Target, a cupin barrel protein from Chlamydomonas: MDMSSVAEGEATAYRDGRGAIYKFKLGEGVFVNMYFTKAGYRRSGDLHDCNQYDVVLQGRTRLRMLDPHTGSEVVQEYGANDFIVIPARTPHMFEFLEDNYLLEWWDDTFKAWYYKPYRSMIEAGLPLADTEGRDLSLLARPAA

Starting binder, a nanobody: EVQLVESGGGLVQAGGSLRLSCVASGIDISDDFMAWYRQPPGNERDWVATIYDDLTDYADSVKGRFTVSRDNAKNTLYLQMNSLEPEDTATYYCWDLDAGIWGQGTLVTVSS

Predicted starting complex, target first:
Amino acid sequence: MDMSSVAEGEATAYRDGRGAIYKFKLGEGVFVNMYFTKAGYRRSGDLHDCNQYDVVLQGRTRLRMLDPHTGSEVVQEYGANDFIVIPARTPHMFEFLEDNYLLEWWDDTFKAWYYKPYRSMIEAGLPLADTEGRDLSLLARPAA
Amino acid sequence: EVQLVESGGGLVQAGGSLRLSCVASGIDISDDFMAWYRQPPGNERDWVATIYDDLTDYADSVKGRFTVSRDNAKNTLYLQMNSLEPEDTATYYCWDLDAGIWGQGTLVTVSS
Repeated sequence: MDMSSVAEGEATAYRDGRGAIYKFKLGEGVFVNMYFTKAGYRRSGDLHDCNQYDVVLQGRTRLRMLDPHTGSEVVQEYGANDFIVIPARTPHMFEFLEDNYLLEWWDDTFKAWYYKPYRSMIEAGLPLADTEGRDLSLLARPAA
Repeated sequence: EVQLVESGGGLVQAGGSLRLSCVASGIDISDDFMAWYRQPPGNERDWVATIYDDLTDYADSVKGRFTVSRDNAKNTLYLQMNSLEPEDTATYYCWDLDAGIWGQGTLVTVSS
């Protein structure tokens, strides 16, 4: 599918070394994204003031979510046809275990914030092996 | 030493207001998820409010009455409590979620 040829106002595509993001405006206030991400890369590292929904179309991903009420990190793996709900105000980060296609939308027009502990790992290109089996919520704790 | 110190608690009549402060030392809280919790007498600790940057969230029981804010220059978190009710009586705790540390608490008593 060549998303770069979609008519004005219906889709745009952004590409980088991780893959591609295809953004669709389906109507007033109705937006859907599709992400292609190569194995070994991360996306997101943010939170939103509304709920986010994702469907894994192909591949496997590990999703990290920080519970803003307990400070605990929940880590789950998802594969093709899995449906994901990321609640409002929940820091989250995808780690892609396989080449992955992810469909994503939100339940409202939203503002997003980068969650610096997660976002800095994405920007630094930290290998997935460095976070495998680790609880990242513990990395920011001060020494007593 | 890393610590959070709450202040501003006290005795207030129903309908009144208080402003709680939480001063952090030994850490910079500017980029941290910060929260207020409260523990009513004889009960478990309940979540009250959370702030990250300018994003806030509140428990249903306090929405519209309480406002969380912070002053990064003073390394301080605030909780403005208006229209206080006897059910708001509790020890209020400041929590740095990212650092995993709690303050010692400040007592708020709301009399009818």

Numbering runs sequentially along each chain, without an antibody scheme. The target's site combines a hydrophobic patch (L47, P68, P91, W113, Y115), the loop from H69 to G71, and the basic residues K111, K116, R89 and R141. The binder initially covers the patch with F33, Y52 and L55, meets the loop with W95 and L97, and pairs D31 and D54 with target K116 and K111.

All structures and binding changes here are computed, with none measured in the lab. Each design alters the binder and is compared with the baseline, the best design so far.

## Design 1

Problem: What does T56Q do in CDR2?

Solution: Predicted affinity falls sharply, and the model finds no reliable binding mode. T56 hydrogen-bonds to target R89 through its backbone, which glutamine could also do, so the contacts leave the loss unexplained.

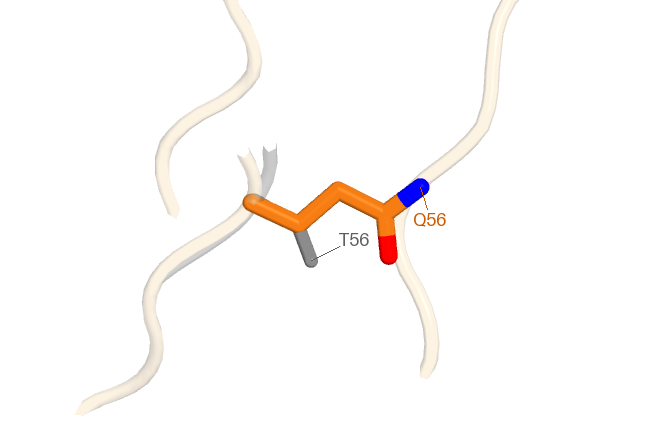
T56Q overlaid on the baseline pose, with the old side chain gray and the new one orange; target residues, blue in these close-ups, are too distant to appear. In every panel, a dashed line is a polar contact in that particular model; the text counts only contacts that most of the models share.

## Design 2

Problem: How does G100P fare in CDR3?

Solution: It is expected to reduce affinity greatly, leaving the complex uncertain. G100 only grazes target R141, so there is little contact to lose. Proline restricts the backbone and may distort the loop.

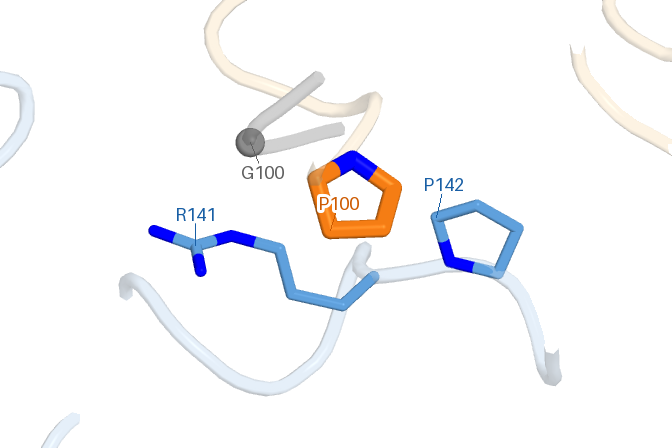
G100P overlaid on the baseline pose, near target R141 and P142.

## Design 3

Problem: What follows from L55I/L97D?

Solution: The binder is far less likely to bind, by the model, which cannot place it reliably. In CDR2, L55 rests against target L47, R89 and W113; in CDR3, L97 meets L66, P68 and G71. Aspartate would bring charge to a nonpolar surface, but either substitution could be responsible.

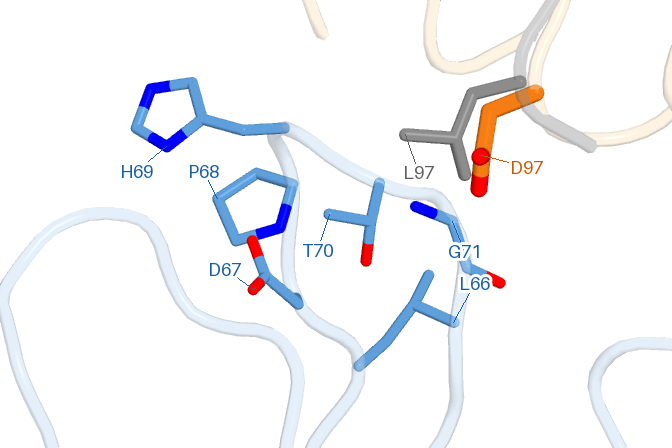
L97D overlaid on the baseline pose, beside target L66 through G71.

## Design 4

Problem: What is the effect of L55E?

Solution: Predicted binding is greatly reduced, with no dependable pose. Although target R89 is positive, glutamate probably cannot replace leucine's hydrophobic fit against L47 and W113.

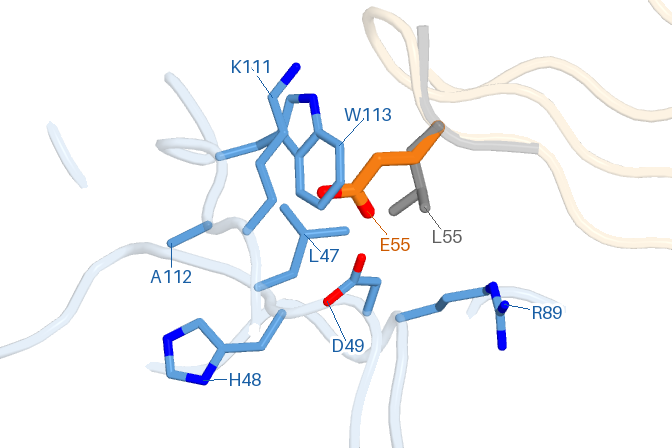
L55E overlaid on the baseline pose, among target L47, D49, R89 and W113.

## Design 5

Problem: Does A99S in CDR3 matter?

Solution: Predicted affinity drops steeply and the binder's placement becomes uncertain. A99 touches target P142. A hydroxyl may suit that nonpolar ring poorly, though so small a change hardly explains the size of the loss.

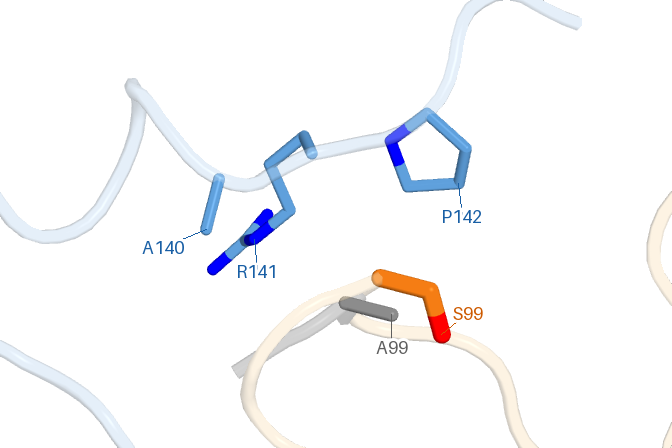
A99S overlaid on the baseline pose, near target A140, R141 and P142.

## Design 6

Problem: What happens with Y52S/T56S in CDR2?

Solution: The pair is expected to reduce affinity severely, and no credible complex emerges. Y52 lies against target L47, W113 and Y115 and hydrogen-bonds to the backbone of Y114 and K116. Serine is probably too short for this, while it could keep T56's backbone bond to R89. Neither substitution is tested alone.

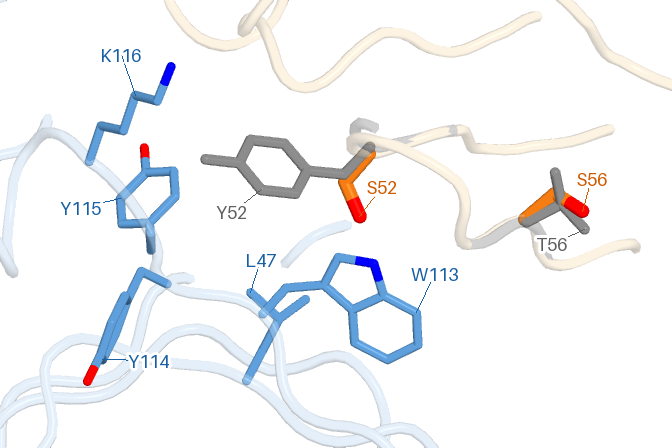
Y52S/T56S overlaid on the baseline pose, with target L47 and W113 through K116.

## Design 7

Problem: How does D53Y in CDR2 compare?

Solution: Predicted binding is essentially unchanged. Tyrosine leans on target W113 as aspartate does, suggesting a tolerant position. Binder D57 gains a hydrogen bond to target H69, while binder L97 loses touch with L66. The starting design remains the baseline.

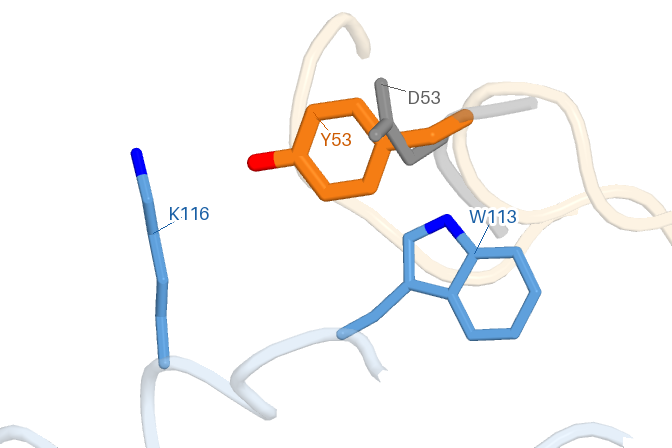
D53Y beside target W113 and K116.

## Design 8

Problem: What does F33I do in CDR1?

Solution: Predicted affinity falls a long way, without a trustworthy pose. F33 spans target L47, P68, P91 and Y115. Isoleucine is also hydrophobic, but likely lacks the reach and flat face of the ring.

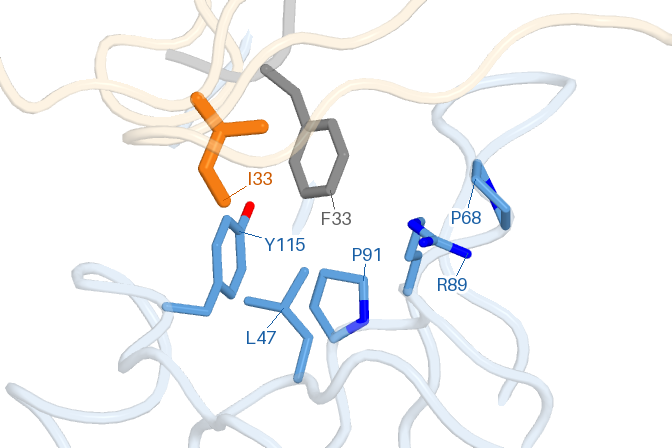
F33I among target L47, P68, R89, P91 and Y115.

## Design 9

Problem: What comes of F33Y/D98E?

Solution: Predicted affinity rises. Y33 keeps L47, P68 and P91, gives up Y115, and now touches target R89 and hydrogen-bonds to its backbone, plausibly through the added hydroxyl. In CDR3, the longer E98 stays against target Y115 and reaches A140, but lacks D98's hydrogen bond to Y115. Binder W47 also meets R89, while L55 leaves it. This design cannot separate the two substitutions, and both enter the baseline.

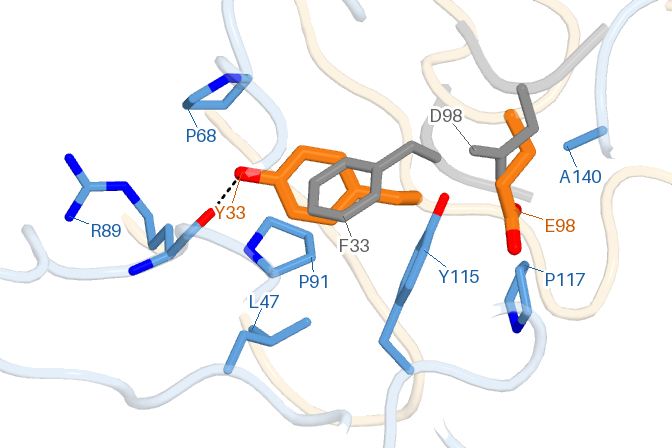
F33Y/D98E with target L47, P68, R89, P91, Y115 and A140.

## Design 10

Problem: How does the new baseline respond to L97F?

Solution: The model rates it much less likely to bind and settles on no clear pose. L97 sits against target P68 and G71, where a rigid, larger ring may not fit.

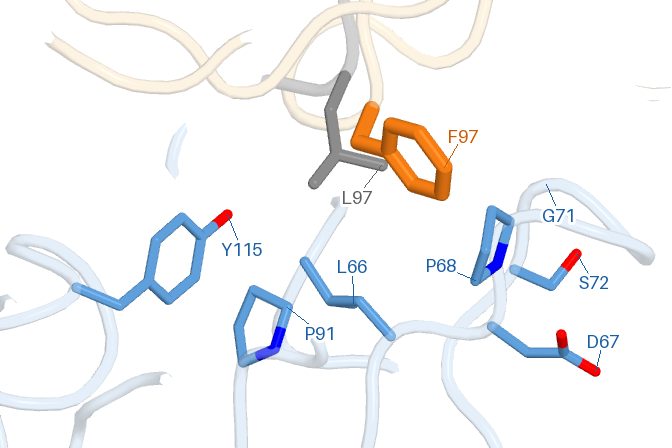
L97F near target L66, P68, G71 and Y115.

## Design 11

Problem: What is the effect of G100K?

Solution: It is expected to enhance affinity. Where glycine only brushes target R141, lysine lies along G71 and hydrogen-bonds to S137. Its long, flexible side chain seems to bridge a gap without proline's backbone restriction. Binder E98 gains a hydrogen bond to Y115 and binder W102 meets H69, although Y33 loses P68. K100 joins the baseline.

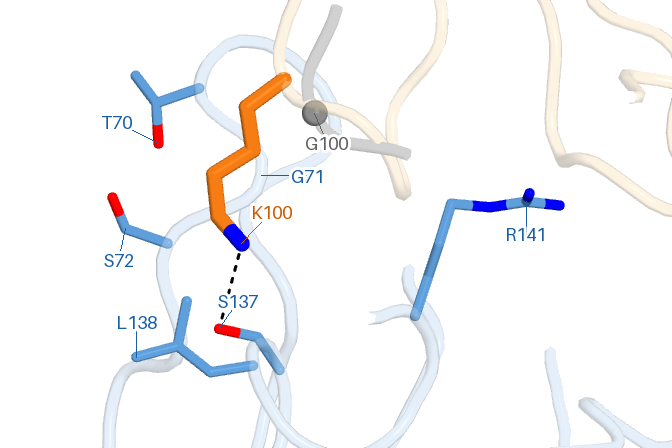
G100K with target G71, S137 and R141.

## Design 12

Problem: What results from Y52D/L55I?

Solution: Predicted binding is drastically reduced, and the docking is unreliable. Y52 covers target L47 and Y115 and bonds to the K116 backbone, while L55 contacts W113. Aspartate removes the ring and isoleucine reshapes the neighboring contact, so either may contribute.

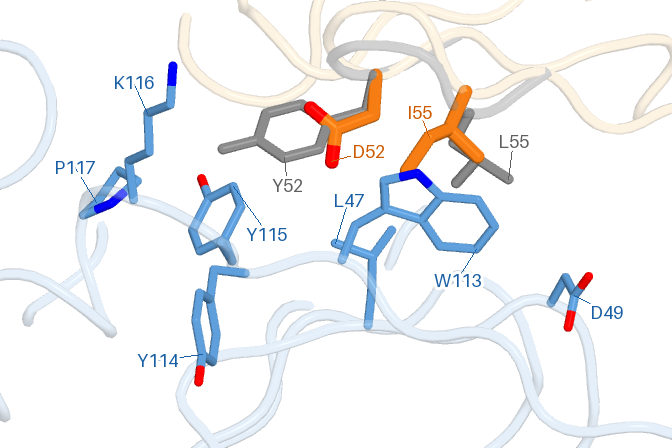
Y52D/L55I overlaid on the baseline pose, with target L47, W113, Y115 and K116.

## Design 13

Problem: How does D31S/D57Y fare?

Solution: Predicted affinity falls heavily, and the binder shifts. Position 31 in CDR1 only skims target K116 with either residue. In CDR2, Y57 touches target P68 and R89 and bonds to the R89 backbone, but D57's salt bridge to R89 is gone. Binder Y33 also loses L47 and its own bond to R89. That disruption is a plausible cause, though D31S cannot be excluded.

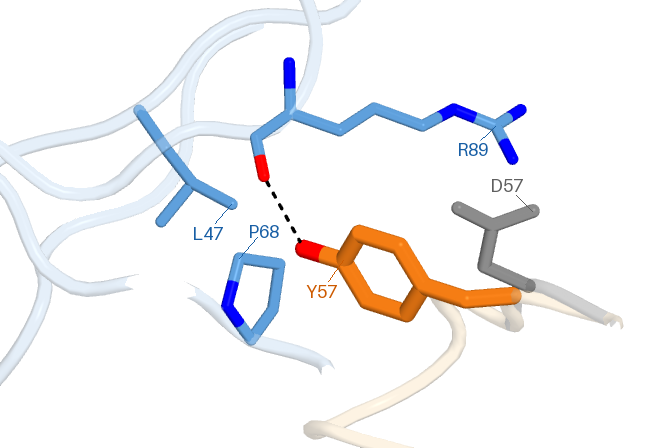
D57Y near target L47, P68 and R89, with the old binder overlaid on the new pose.

## Design 14

Problem: What does T56Q do on the current baseline?

Solution: Predicted binding is improved, and Q56 is carried forward. Neither residue holds a lasting target contact here, so the contacts do not explain the gain. The opposite result in design 1 shows that a substitution's predicted effect can depend on the surrounding sequence.

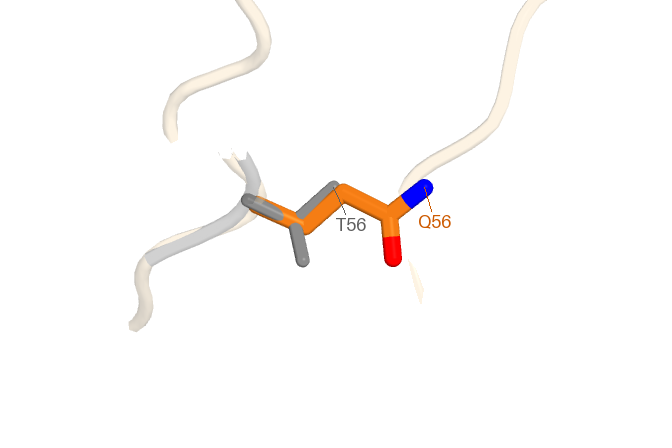
T56Q, with no target residue near enough to draw.

## Design 15

Problem: What does L55I do alone?

Solution: It is expected to reduce affinity markedly, with no convincing complex. L55 presses against target W113, and isoleucine, branching nearer the backbone, may fit poorly. Along with L55E, this suggests that shape matters as well as hydrophobicity. L55I might therefore account for much of designs 3 and 12.

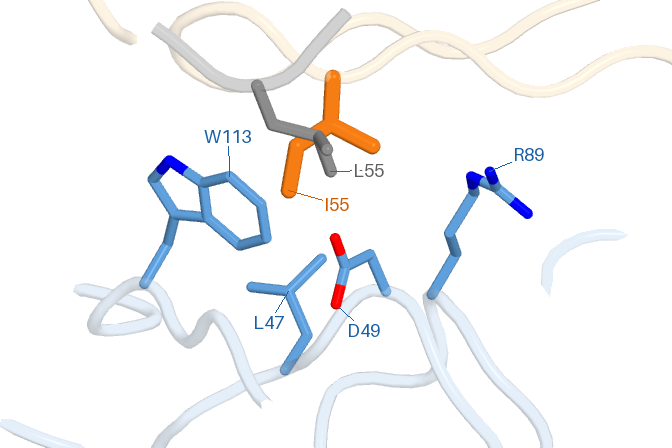
L55I among target L47, D49, R89 and W113.

## Design 16

Problem: What follows from the reversion Y33F?

Solution: Predicted affinity falls substantially. Phenylalanine rests on target P68, P91 and Y115, but loses L47, R89 and the hydrogen bond to the R89 backbone. Binder W47 and T50 also part from R89. This isolates the hydroxyl, which appears to anchor the interface around R89 in this background.

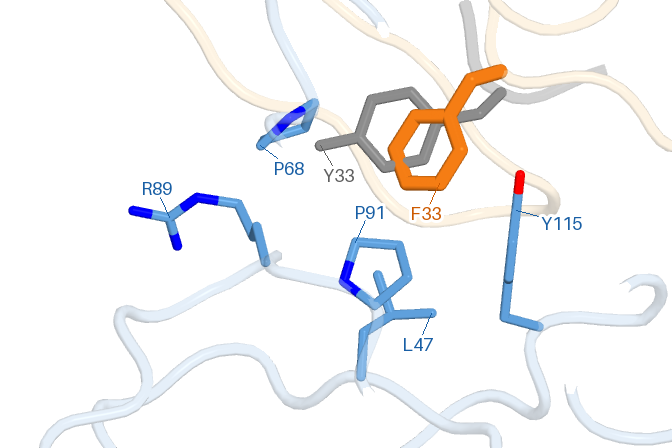
Y33F among target L47, P68, R89, P91 and Y115.

## What the target wants

The best design is design 14, carrying F33Y/T56Q/D98E/G100K, with a confidently modelled interface and far better predicted binding than the start: EVQLVESGGGLVQAGGSLRLSCVASGIDISDDYMAWYRQPPGNERDWVATIYDDLQDYADSVKGRFTVSRDNAKNTLYLQMNSLEPEDTATYYCWDLEAKIWGQGTLVTVSS

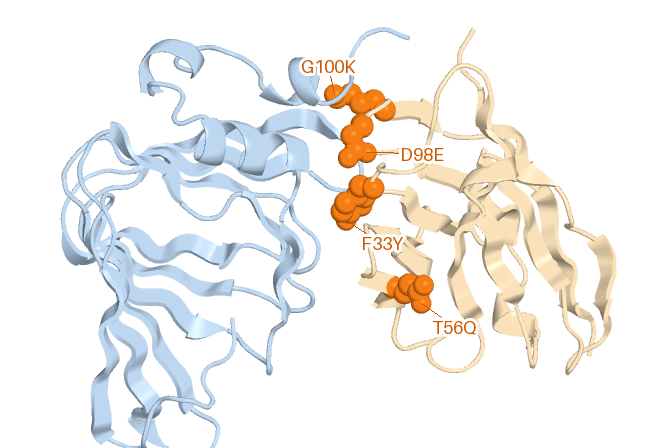
The final complex, with the target pale blue, the binder pale orange and the substituted side chains as orange spheres.

The predictions favor aromatic residues over the hydrophobic patch: binder Y33, whose hydroxyl appears to hold the target R89 backbone, and probably Y52 against L47 and Y115. They favor leucine at 55 against target W113 and at 97 against P68 and G71, with A99 retained and a long, polar-tipped K100 reaching S137.

Acidic binder residues meet the basic ones in the final model: D31 with K116, D32 with R141, D54 with K111 and D57 with R89. Their separate contributions are untested, as is that of E98 at Y115. Position 53 tolerates tyrosine in the starting design, and Q56 helps only in the later background.

The predictions disfavor losing the ring at 33 or the hydroxyl of Y33, isoleucine or glutamate at 55, phenylalanine at 97, serine at 99 and proline at 100. Shrinking Y52, charging L97 and replacing D57 also look risky, though each is tried only alongside another substitution.